# Substitutions in a minibinder against a Lysobacter aldehyde-activating protein

Target sequence: MTALQHLGGCHCGALRWTFTSEHALDAFTPRACDCDFCTRHRAAWVSDARGALQLHGAGNARHYRQGSAQADFLFCAACGVLVAVTCQGLDGRLRSAINRNSFDQRHLLGAEAIASPQQLAADAKLARWSQLWTPTALG

Starting binder sequence: NPEEEKATEETAEEFVQFFKQALRDFLKGESSAEDFRYAFRGAKKRYKKYKKNPKAREMFAKVLREYMEAAKKHGVDVGMTEEELEELLEAQ

Computed backbone of the complex, before any changes:
Amino acid sequence: MTALQHLGGCHCGALRWTFTSEHALDAFTPRACDCDFCTRHRAAWVSDARGALQLHGAGNARHYRQGSAQADFLFCAACGVLVAVTCQGLDGRLRSAINRNSFDQRHLLGAEAIASPQQLAADAKLARWSQLWTPTALG
Amino acid sequence: NPEEEKATEETAEEFVQFFKQALRDFLKGESSAEDFRYAFRGAKKRYKKYKKNPKAREMFAKVLREYMEAAKKHGVDVGMTEEELEELLEAQ
């Protein structure tokens, strides 16, 4: 079984990531959240619960929390690109979803699909994120 | 009402799937004792929240007992004894 590395980050390079997954880029269906915040950014989220995300330059991130404040959105503090969202999963582990727009090879990702997680109660969202999002290390 | 009960059962099922996977990860050495304790506390919180629904109550109770058995076998302190857990699970 071959683990693949996918690369990405912000525009200026201060906040980057390495995403390890057994899946090629075209196997991902970015989840285009239809909530007000995500649609303003045209964000769509990619994750692999069995993969790993390593952040590089995490100290260069600007943090934004909204709604129930369980999700923490990471922007590059210098260039403003929305790179990822993180949460503390139900097992206490940091987990993330990557904004598809921050993939270096984003043109190879599969087609987006609309997702409406805002209709879920806060507990249901946390359960969903804990099952879907990528175990994450800050760096 | 029946739609709310079904939604609660579906939510409970999602939590239980997660907690069972977290337990498997711990047993395989892929997570720490601290992660295990955190997950146990999360499962206990959801048991208390959803226990008025009989199916949710049964599902969370089963997973909590599985966690307690693993905690005893592996020497992990989860902040309560097996007797205290059974008292919690028997309470109305």
């Amino acid at each position: 079984m071959t683990a693949l590395q996918h690369l990405g980050g912000c525009h200026c390079g201060a906040l980057r990531w390495t995403f390890t997954s057994e899946h090629a880029l075209d196997a991902f269906t970015p989840r285009a959240c239809d909530c007000d915040f995500c649609t303003r950014h045209r964000a769509a989220w990619v994750s692999d619960a069995r993969g790993a995300l390593q952040l590089h330059g995490a100290g260069n991130a600007r943090h934004y929390r909204q709604g129930s404040a369980q999700a923490d959105f990471l922007f590059c503090a210098a260039c403003g690109v929305l790179v990822a969202v993180t949460c503390q999963g139900l097992d206490g582990r940091l987990r993330s979803a990557i904004n598809r727009n921050s993939f270096d090879q984003r043109h190879l990702l599969g087609a987006e699909a609309i997702a409406s997680p805002q209709q879920l109660a806060a507990d249901a969202k946390l359960a969903r994120w804990s099952q879907l999002w990528t175990p994450t290390a800050l760096g | 009402n029946p739609e709310e009960e079904k939604a609660t059962e579906e939510t409970a099922e999602e939590f239980v799937q997660f907690f069972k996977q977290a337990l498997r990860d711990f047993l395989k050495g892929e997570s720490s004792a601290e992660d295990f304790r955190y997950a146990f506390r999360g499962a206990k919180k959801r048991y208390k929240k959803y226990k008025k629904n009989p199916k949710a109550r049964e599902m969370f109770a089963k997973v909590l007992r599985e966690y307690m058995e693993a905690a005893k076998k592996h020497g992990v302190d989860v902040g309560m004894t097996e007797e205290e857990l059974e008292e919690l699970l028997e309470a109305q």

The target was an aldehyde-activating protein from Lysobacter, or possibly one domain of it. The site combined a helix carrying Asp123 through Gln131, loop residues Leu90 and Asp91, and strand residues including Gln88 and Arg93.

The 92-residue binder met this surface with two helices. In the starting design, helix 1 presented Glu14, Phe15, Phe18 and Phe19, while helix 2 presented Asp35, Tyr38, Arg46, Lys49 and Tyr50. Each variant was built from, and compared with, the best design so far, called the reference. All structures and outcomes were computed, so every gain or loss reflects a prediction about the interface and not a laboratory measurement.

## Round 1: Phe15Val

Phe15Val, in helix 1, gave a large predicted gain and became the reference. Phenylalanine had rested against target Leu90, Asp123 and Ala127, and valine kept the first two contacts. Elsewhere, binder Thr11 reached target Asp123 and Ala124, and binder Asp35 formed a salt bridge with target Arg93, although hydrogen bonds to target Gln88 and Gln131 were lost. The smaller side chain may have let the helices seat more favorably.

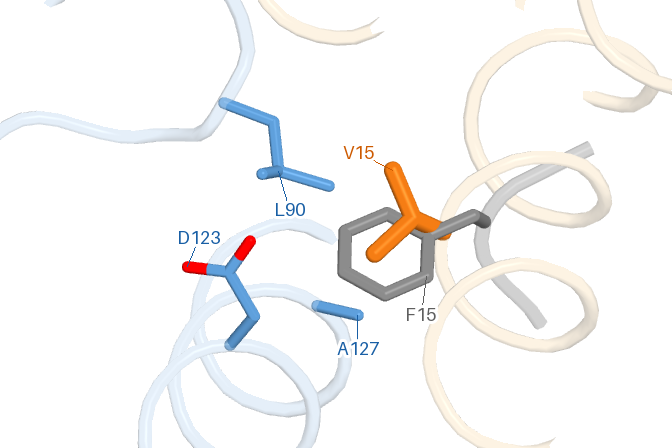
Phe15Val beside target Leu90, Asp123 and Ala127, with the old side chain gray, the new one orange and target residues blue. Only one of the repeated predictions is pictured each time, with dashes for its possible hydrogen bonds; some don't hold up in repeat predictions, and the text doesn't count them.

## Round 2: Val15Trp

With Val15Trp, the modelled interface deteriorated sharply. Valine had fitted against target Leu90 and Asp123, whereas the tryptophan variant could not be placed reliably on the target. Taken with the phenylalanine result, this suggested limited room at position 15, and valine was retained.

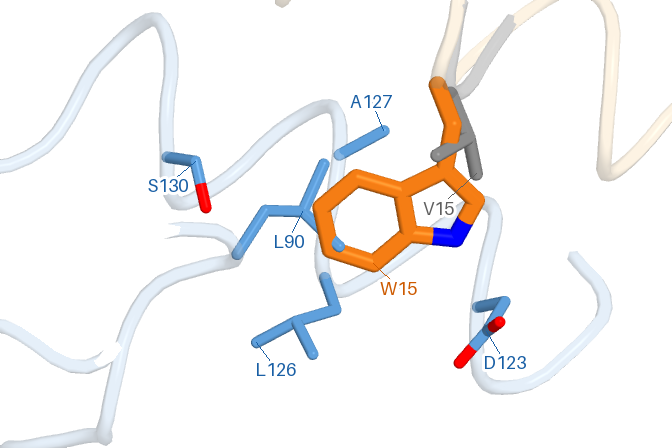
Val15Trp laid onto the earlier design's pose, with target Leu90, Asp123, Leu126, Ala127 and Ser130.

## Round 3: Glu14Tyr

Glu14Tyr produced a predicted loss and was not kept. The helix 1 glutamate had only grazed target Ala124 and Ala127, while tyrosine made fuller contact with Ala124. That added packing did not explain the loss.

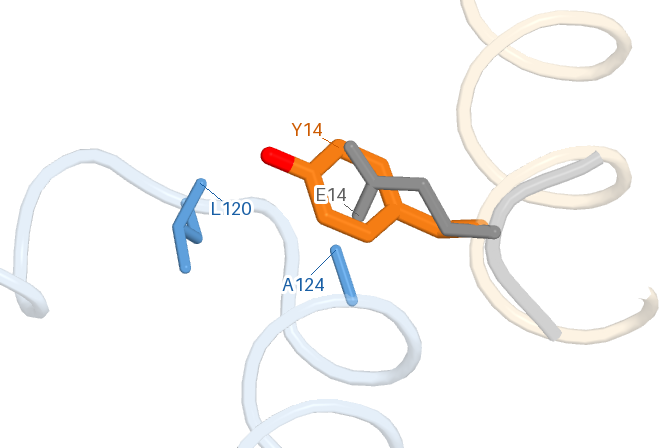
Glu14Tyr with target Leu120 and Ala124.

## Round 4: Arg46Trp

The modelled interface improved greatly with Arg46Trp, which joined Val15 in the reference. On helix 2, arginine had touched target Leu90 and formed a salt bridge with target Asp123. Tryptophan gave up the charge pair but lay against target Leu90, Asp123 and Leu126 and made a hydrogen bond to the Leu90 backbone. Its indole probably suited this patch by combining a broad nonpolar face with a hydrogen-bond donor.

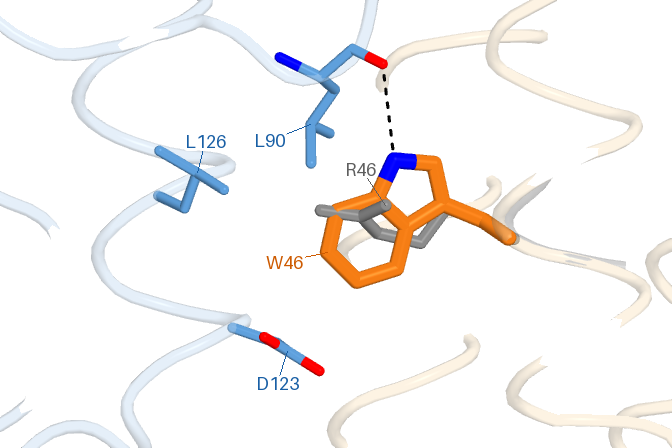
Arg46Trp with target Leu90, Asp123 and Leu126.

## Round 5: Glu90Asp

Glu90Asp left the prediction essentially unchanged and was not adopted. This binder position, in helix 4, made no persistent contact with the target as either acidic residue.

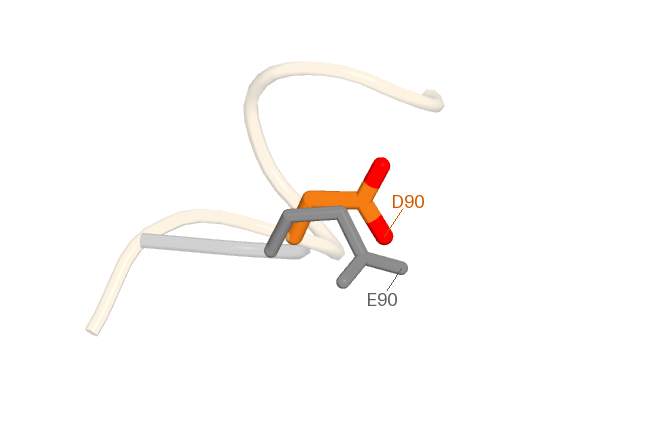
Glu90Asp in the binder, with no target residue near enough to draw.

## Round 6: Glu30Phe + Tyr38Trp

Glu30Phe + Tyr38Trp brought a predicted loss, leaving the reference in place. In a binder loop, Glu30 had brushed target Arg50, whereas phenylalanine found no lasting partner. On helix 2, tryptophan lay against target Arg93 as tyrosine had. Removing a negative charge near Arg50 or enlarging the ring at position 38 could have been responsible, but the two effects were not separated.

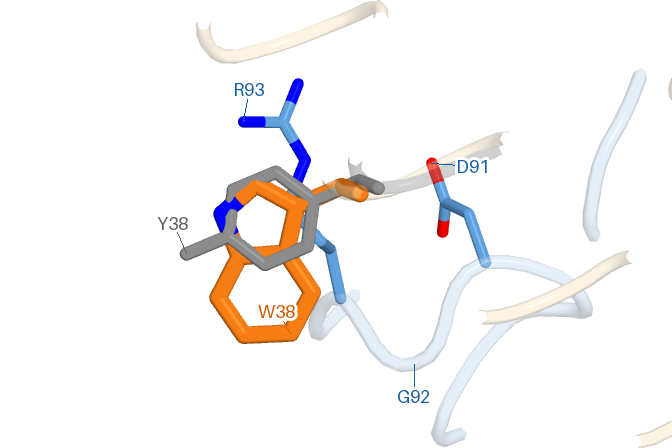
Tyr38Trp with target Asp91, Gly92 and Arg93.

## Round 7: Phe18Arg

A large predicted loss followed Phe18Arg, and the substitution was dropped. The phenylalanine on helix 1 had contacted target Leu90, Asp91 and Ser130, spanning the loop and the helix. With arginine, no dependable arrangement of the complex emerged. A flexible, charged side chain was probably a poor replacement for a ring packed against leucine.

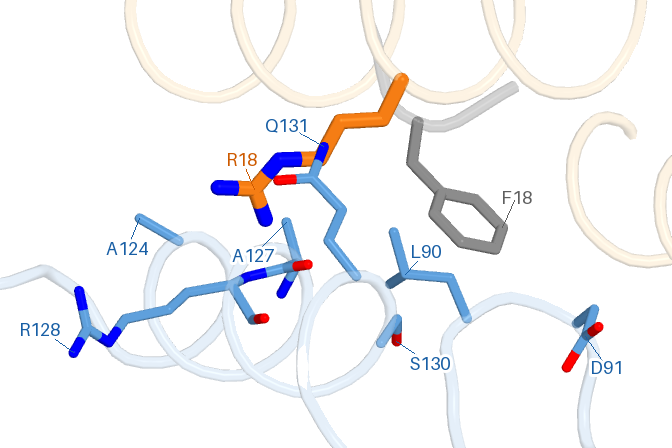
Phe18Arg laid onto the earlier design's pose, with target residues including Leu90, Asp91, Ser130 and Gln131.

## Round 8: Asp35Tyr

Asp35Tyr caused the modelled interface to deteriorate markedly, so aspartate stayed. This helix 2 residue had formed a salt bridge with target Arg93. Tyrosine still touched that arginine and hydrogen-bonded to it, which suggested that neutral contacts could not make up for the missing negative charge.

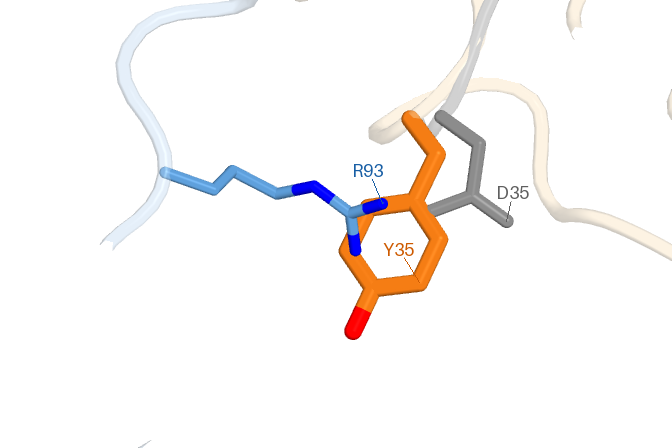
Asp35Tyr with target Arg93.

## Round 9: Phe18Leu

Phe18Leu resulted in a large predicted loss and was set aside. Leucine kept contact with target Leu90 but exchanged Asp91 and Ser130 for Ala127 and Gln131 as the binder shifted. Binder Thr11 lost target Asp123, binder Val15 lost target Leu90, and the salt bridge to target Arg93 broke. Some new packing appeared, but binder Asp25 also came close to the like-charged target Asp91. Hydrophobicity alone seemed insufficient at position 18, where a flat ring may have held the binder in register.

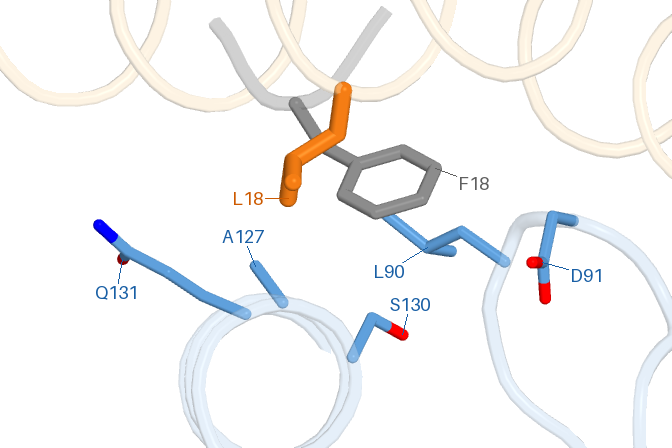
Phe18Leu with target Leu90, Asp91, Ala127, Ser130 and Gln131.

## Round 10: Phe19Tyr

The modelled interface deteriorated with Phe19Tyr, and the reference stood. Phenylalanine on helix 1 had packed against target Leu90, which tyrosine scarcely reached. Leu90 also lost its contact with binder Val15 and its backbone hydrogen bond with binder Trp46. Among other changes, binder Glu14 gained a salt bridge to target Arg128. The added hydroxyl may have unsettled the nonpolar cluster around Leu90.

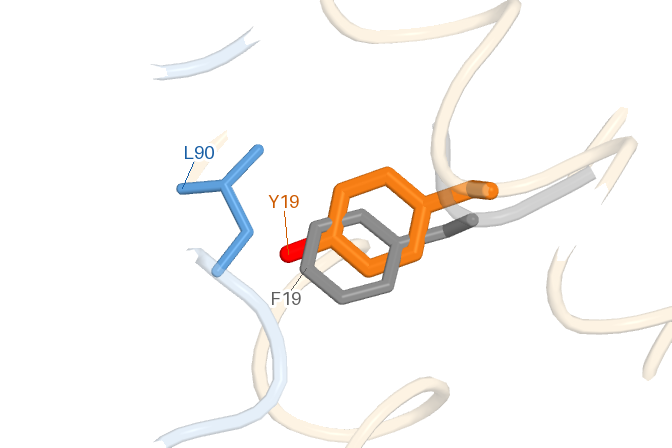
Phe19Tyr with target Leu90.

## Round 11: Trp46Met

Trp46Met led to a large predicted loss and was not carried forward. Methionine made only glancing contact with target Leu90 and Asp123, without tryptophan's backbone hydrogen bond or its reach to target Leu126. Binder Val15 gained contact with Asp123, but this apparently did not offset the removal of the indole's surface and donor group.

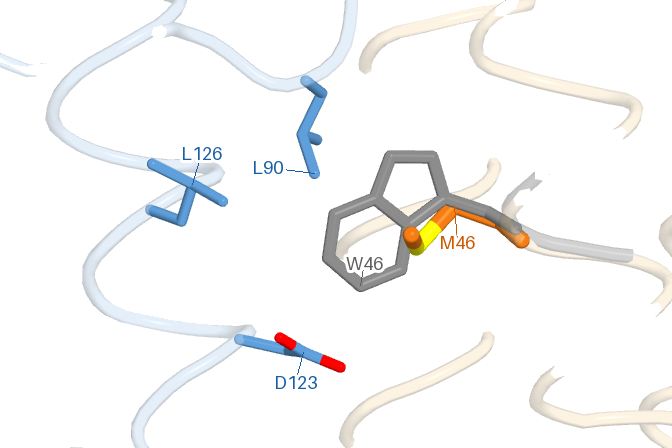
Trp46Met with target Leu90, Asp123 and Leu126.

## Round 12: Phe19Met + Glu30Asp

With Phe19Met + Glu30Asp, the modelled interface deteriorated severely, and neither substitution was kept. Binder Phe19 had rested on target Leu90, and binder Glu30 had lightly touched target Arg50. The variant's placement was too uncertain to assign new contacts. Loss of the ring beside Leu90 was a plausible cause, although shortening the loop's acidic side chain could also have contributed.

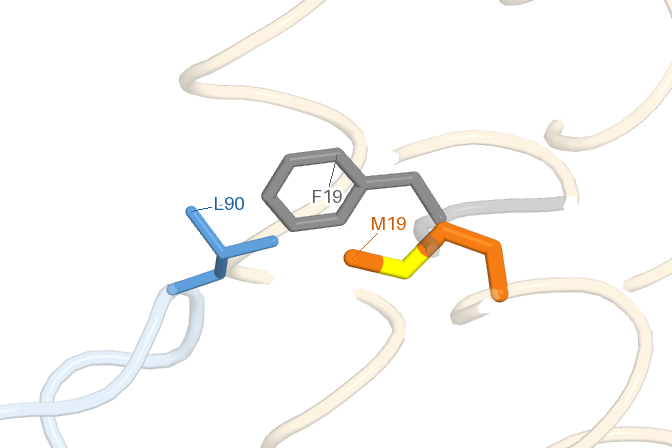
Phe19Met with target Leu90.

## Round 13: Glu14Tyr + Tyr38Glu

Glu14Tyr + Tyr38Glu gave a predicted loss and was discarded. Binder Tyr14 lay against target Leu120 and Ala124, where glutamate had made little contact. Binder Glu38 kept tyrosine's contact with target Arg93 but formed no salt bridge. Glu14Tyr alone had been unfavorable in an earlier reference and may have contributed again, but the contacts offered no clear explanation.

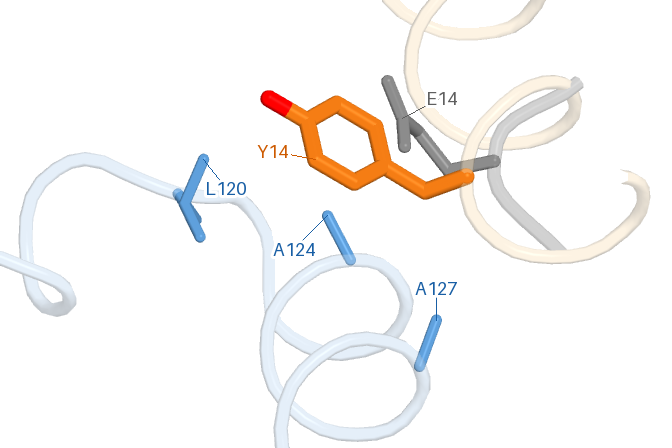
Glu14Tyr with target Leu120, Ala124 and Ala127.

## Round 14: Glu82Ala

The predicted effect of Glu82Ala was neutral, and the reference was retained. Neither glutamate nor alanine at this helix 4 position engaged the target consistently, which probably accounted for the lack of change.

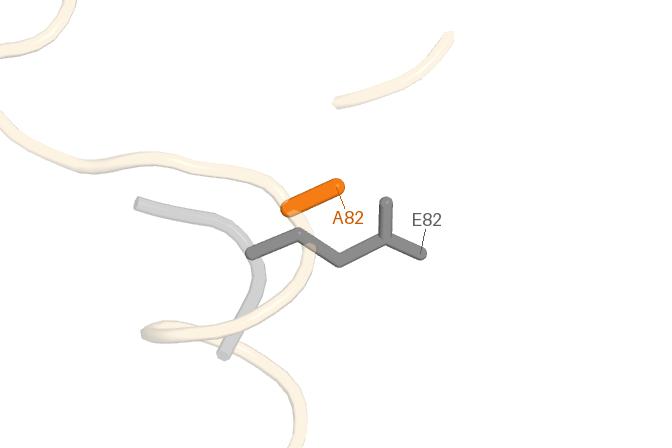
Glu82Ala in the binder, with no target residue close enough to show.

## Round 15: Phe18Tyr + Gln21Asn

Phe18Tyr + Gln21Asn yielded a predicted gain, and both helix 1 substitutions entered the reference. Tyrosine preserved the ring's contacts with target Leu90 and Ser130 while trading Asp91 for Gln131. Binder Asn21 formed a hydrogen bond with target Gln131, whereas the longer glutamine had lacked a stable partner. Closer engagement of Gln131 may have explained the gain, but neither substitution could be credited alone.

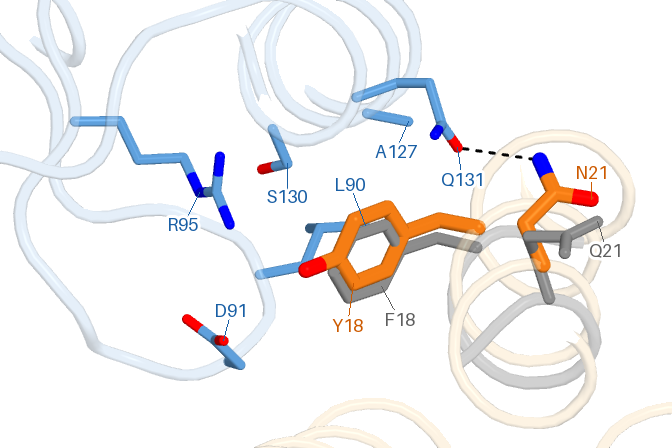
Phe18Tyr + Gln21Asn with target residues including Leu90, Asp91, Ser130 and Gln131.

## Round 16: Glu30Trp + Trp46Arg

Glu30Trp + Trp46Arg produced a large predicted loss and left the reference unchanged. In that reference, binder Glu30 formed a salt bridge with target Arg50, which tryptophan only skimmed. Arginine at position 46 regained its salt bridge with target Asp123 but gave up target Leu126 and the hydrogen bond to the Leu90 backbone. Binder Glu14 also lost contact with target Ala124. The result agreed with the earlier preference for Trp46, although either substitution could have contributed.

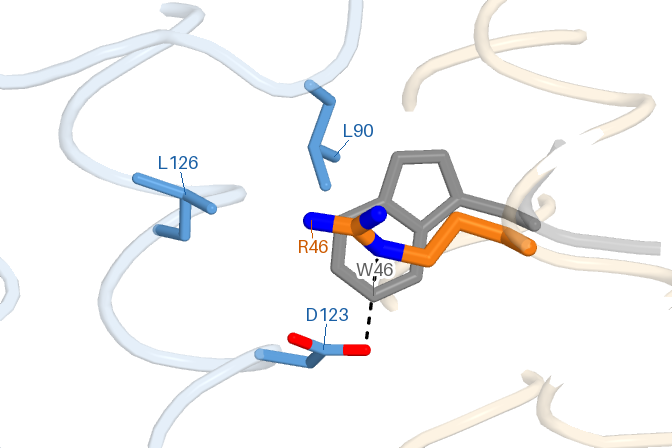
Trp46Arg with target Leu90, Asp123 and Leu126.

## Phe15Val + Phe18Tyr + Gln21Asn + Arg46Trp

The best design overall was the reference from round 15. Its four substitutions gave a large predicted gain over the start, and its interface was modelled with confidence.

Final binder sequence: NPEEEKATEETAEEVVQYFKNALRDFLKGESSAEDFRYAFRGAKKWYKKYKKNPKAREMFAKVLREYMEAAKKHGVDVGMTEEELEELLEAQ

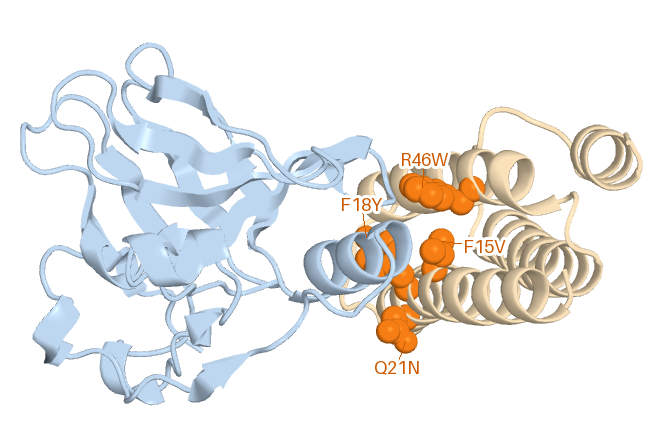
The final complex, with the target pale blue, the binder pale orange and side chains that differ from the start as orange spheres.

## What the predictions favored

The predictions favored a binder that surrounded target Leu90 with closely fitted side chains: a small hydrophobic residue at binder position 15, an aromatic ring at 18, phenylalanine at 19 and tryptophan at 46. That tryptophan both bonded to the target loop's backbone and reached target Leu126.

Around this core, they favored an acidic residue at binder position 35 facing target Arg93, and binder Tyr18 together with Asn21 beside target Gln131. The final model also paired binder Glu30 with target Arg50 and placed binder Thr11, Lys49 and Tyr50 against target Asp123, although none of these four positions was varied alone.

The predictions disfavored bulky rings at binder position 15, arginine or leucine at 18, tyrosine at 14, 19 or 35, and methionine or arginine at 46. The two substitutions in helix 4, which lacked stable target contacts, made no appreciable difference.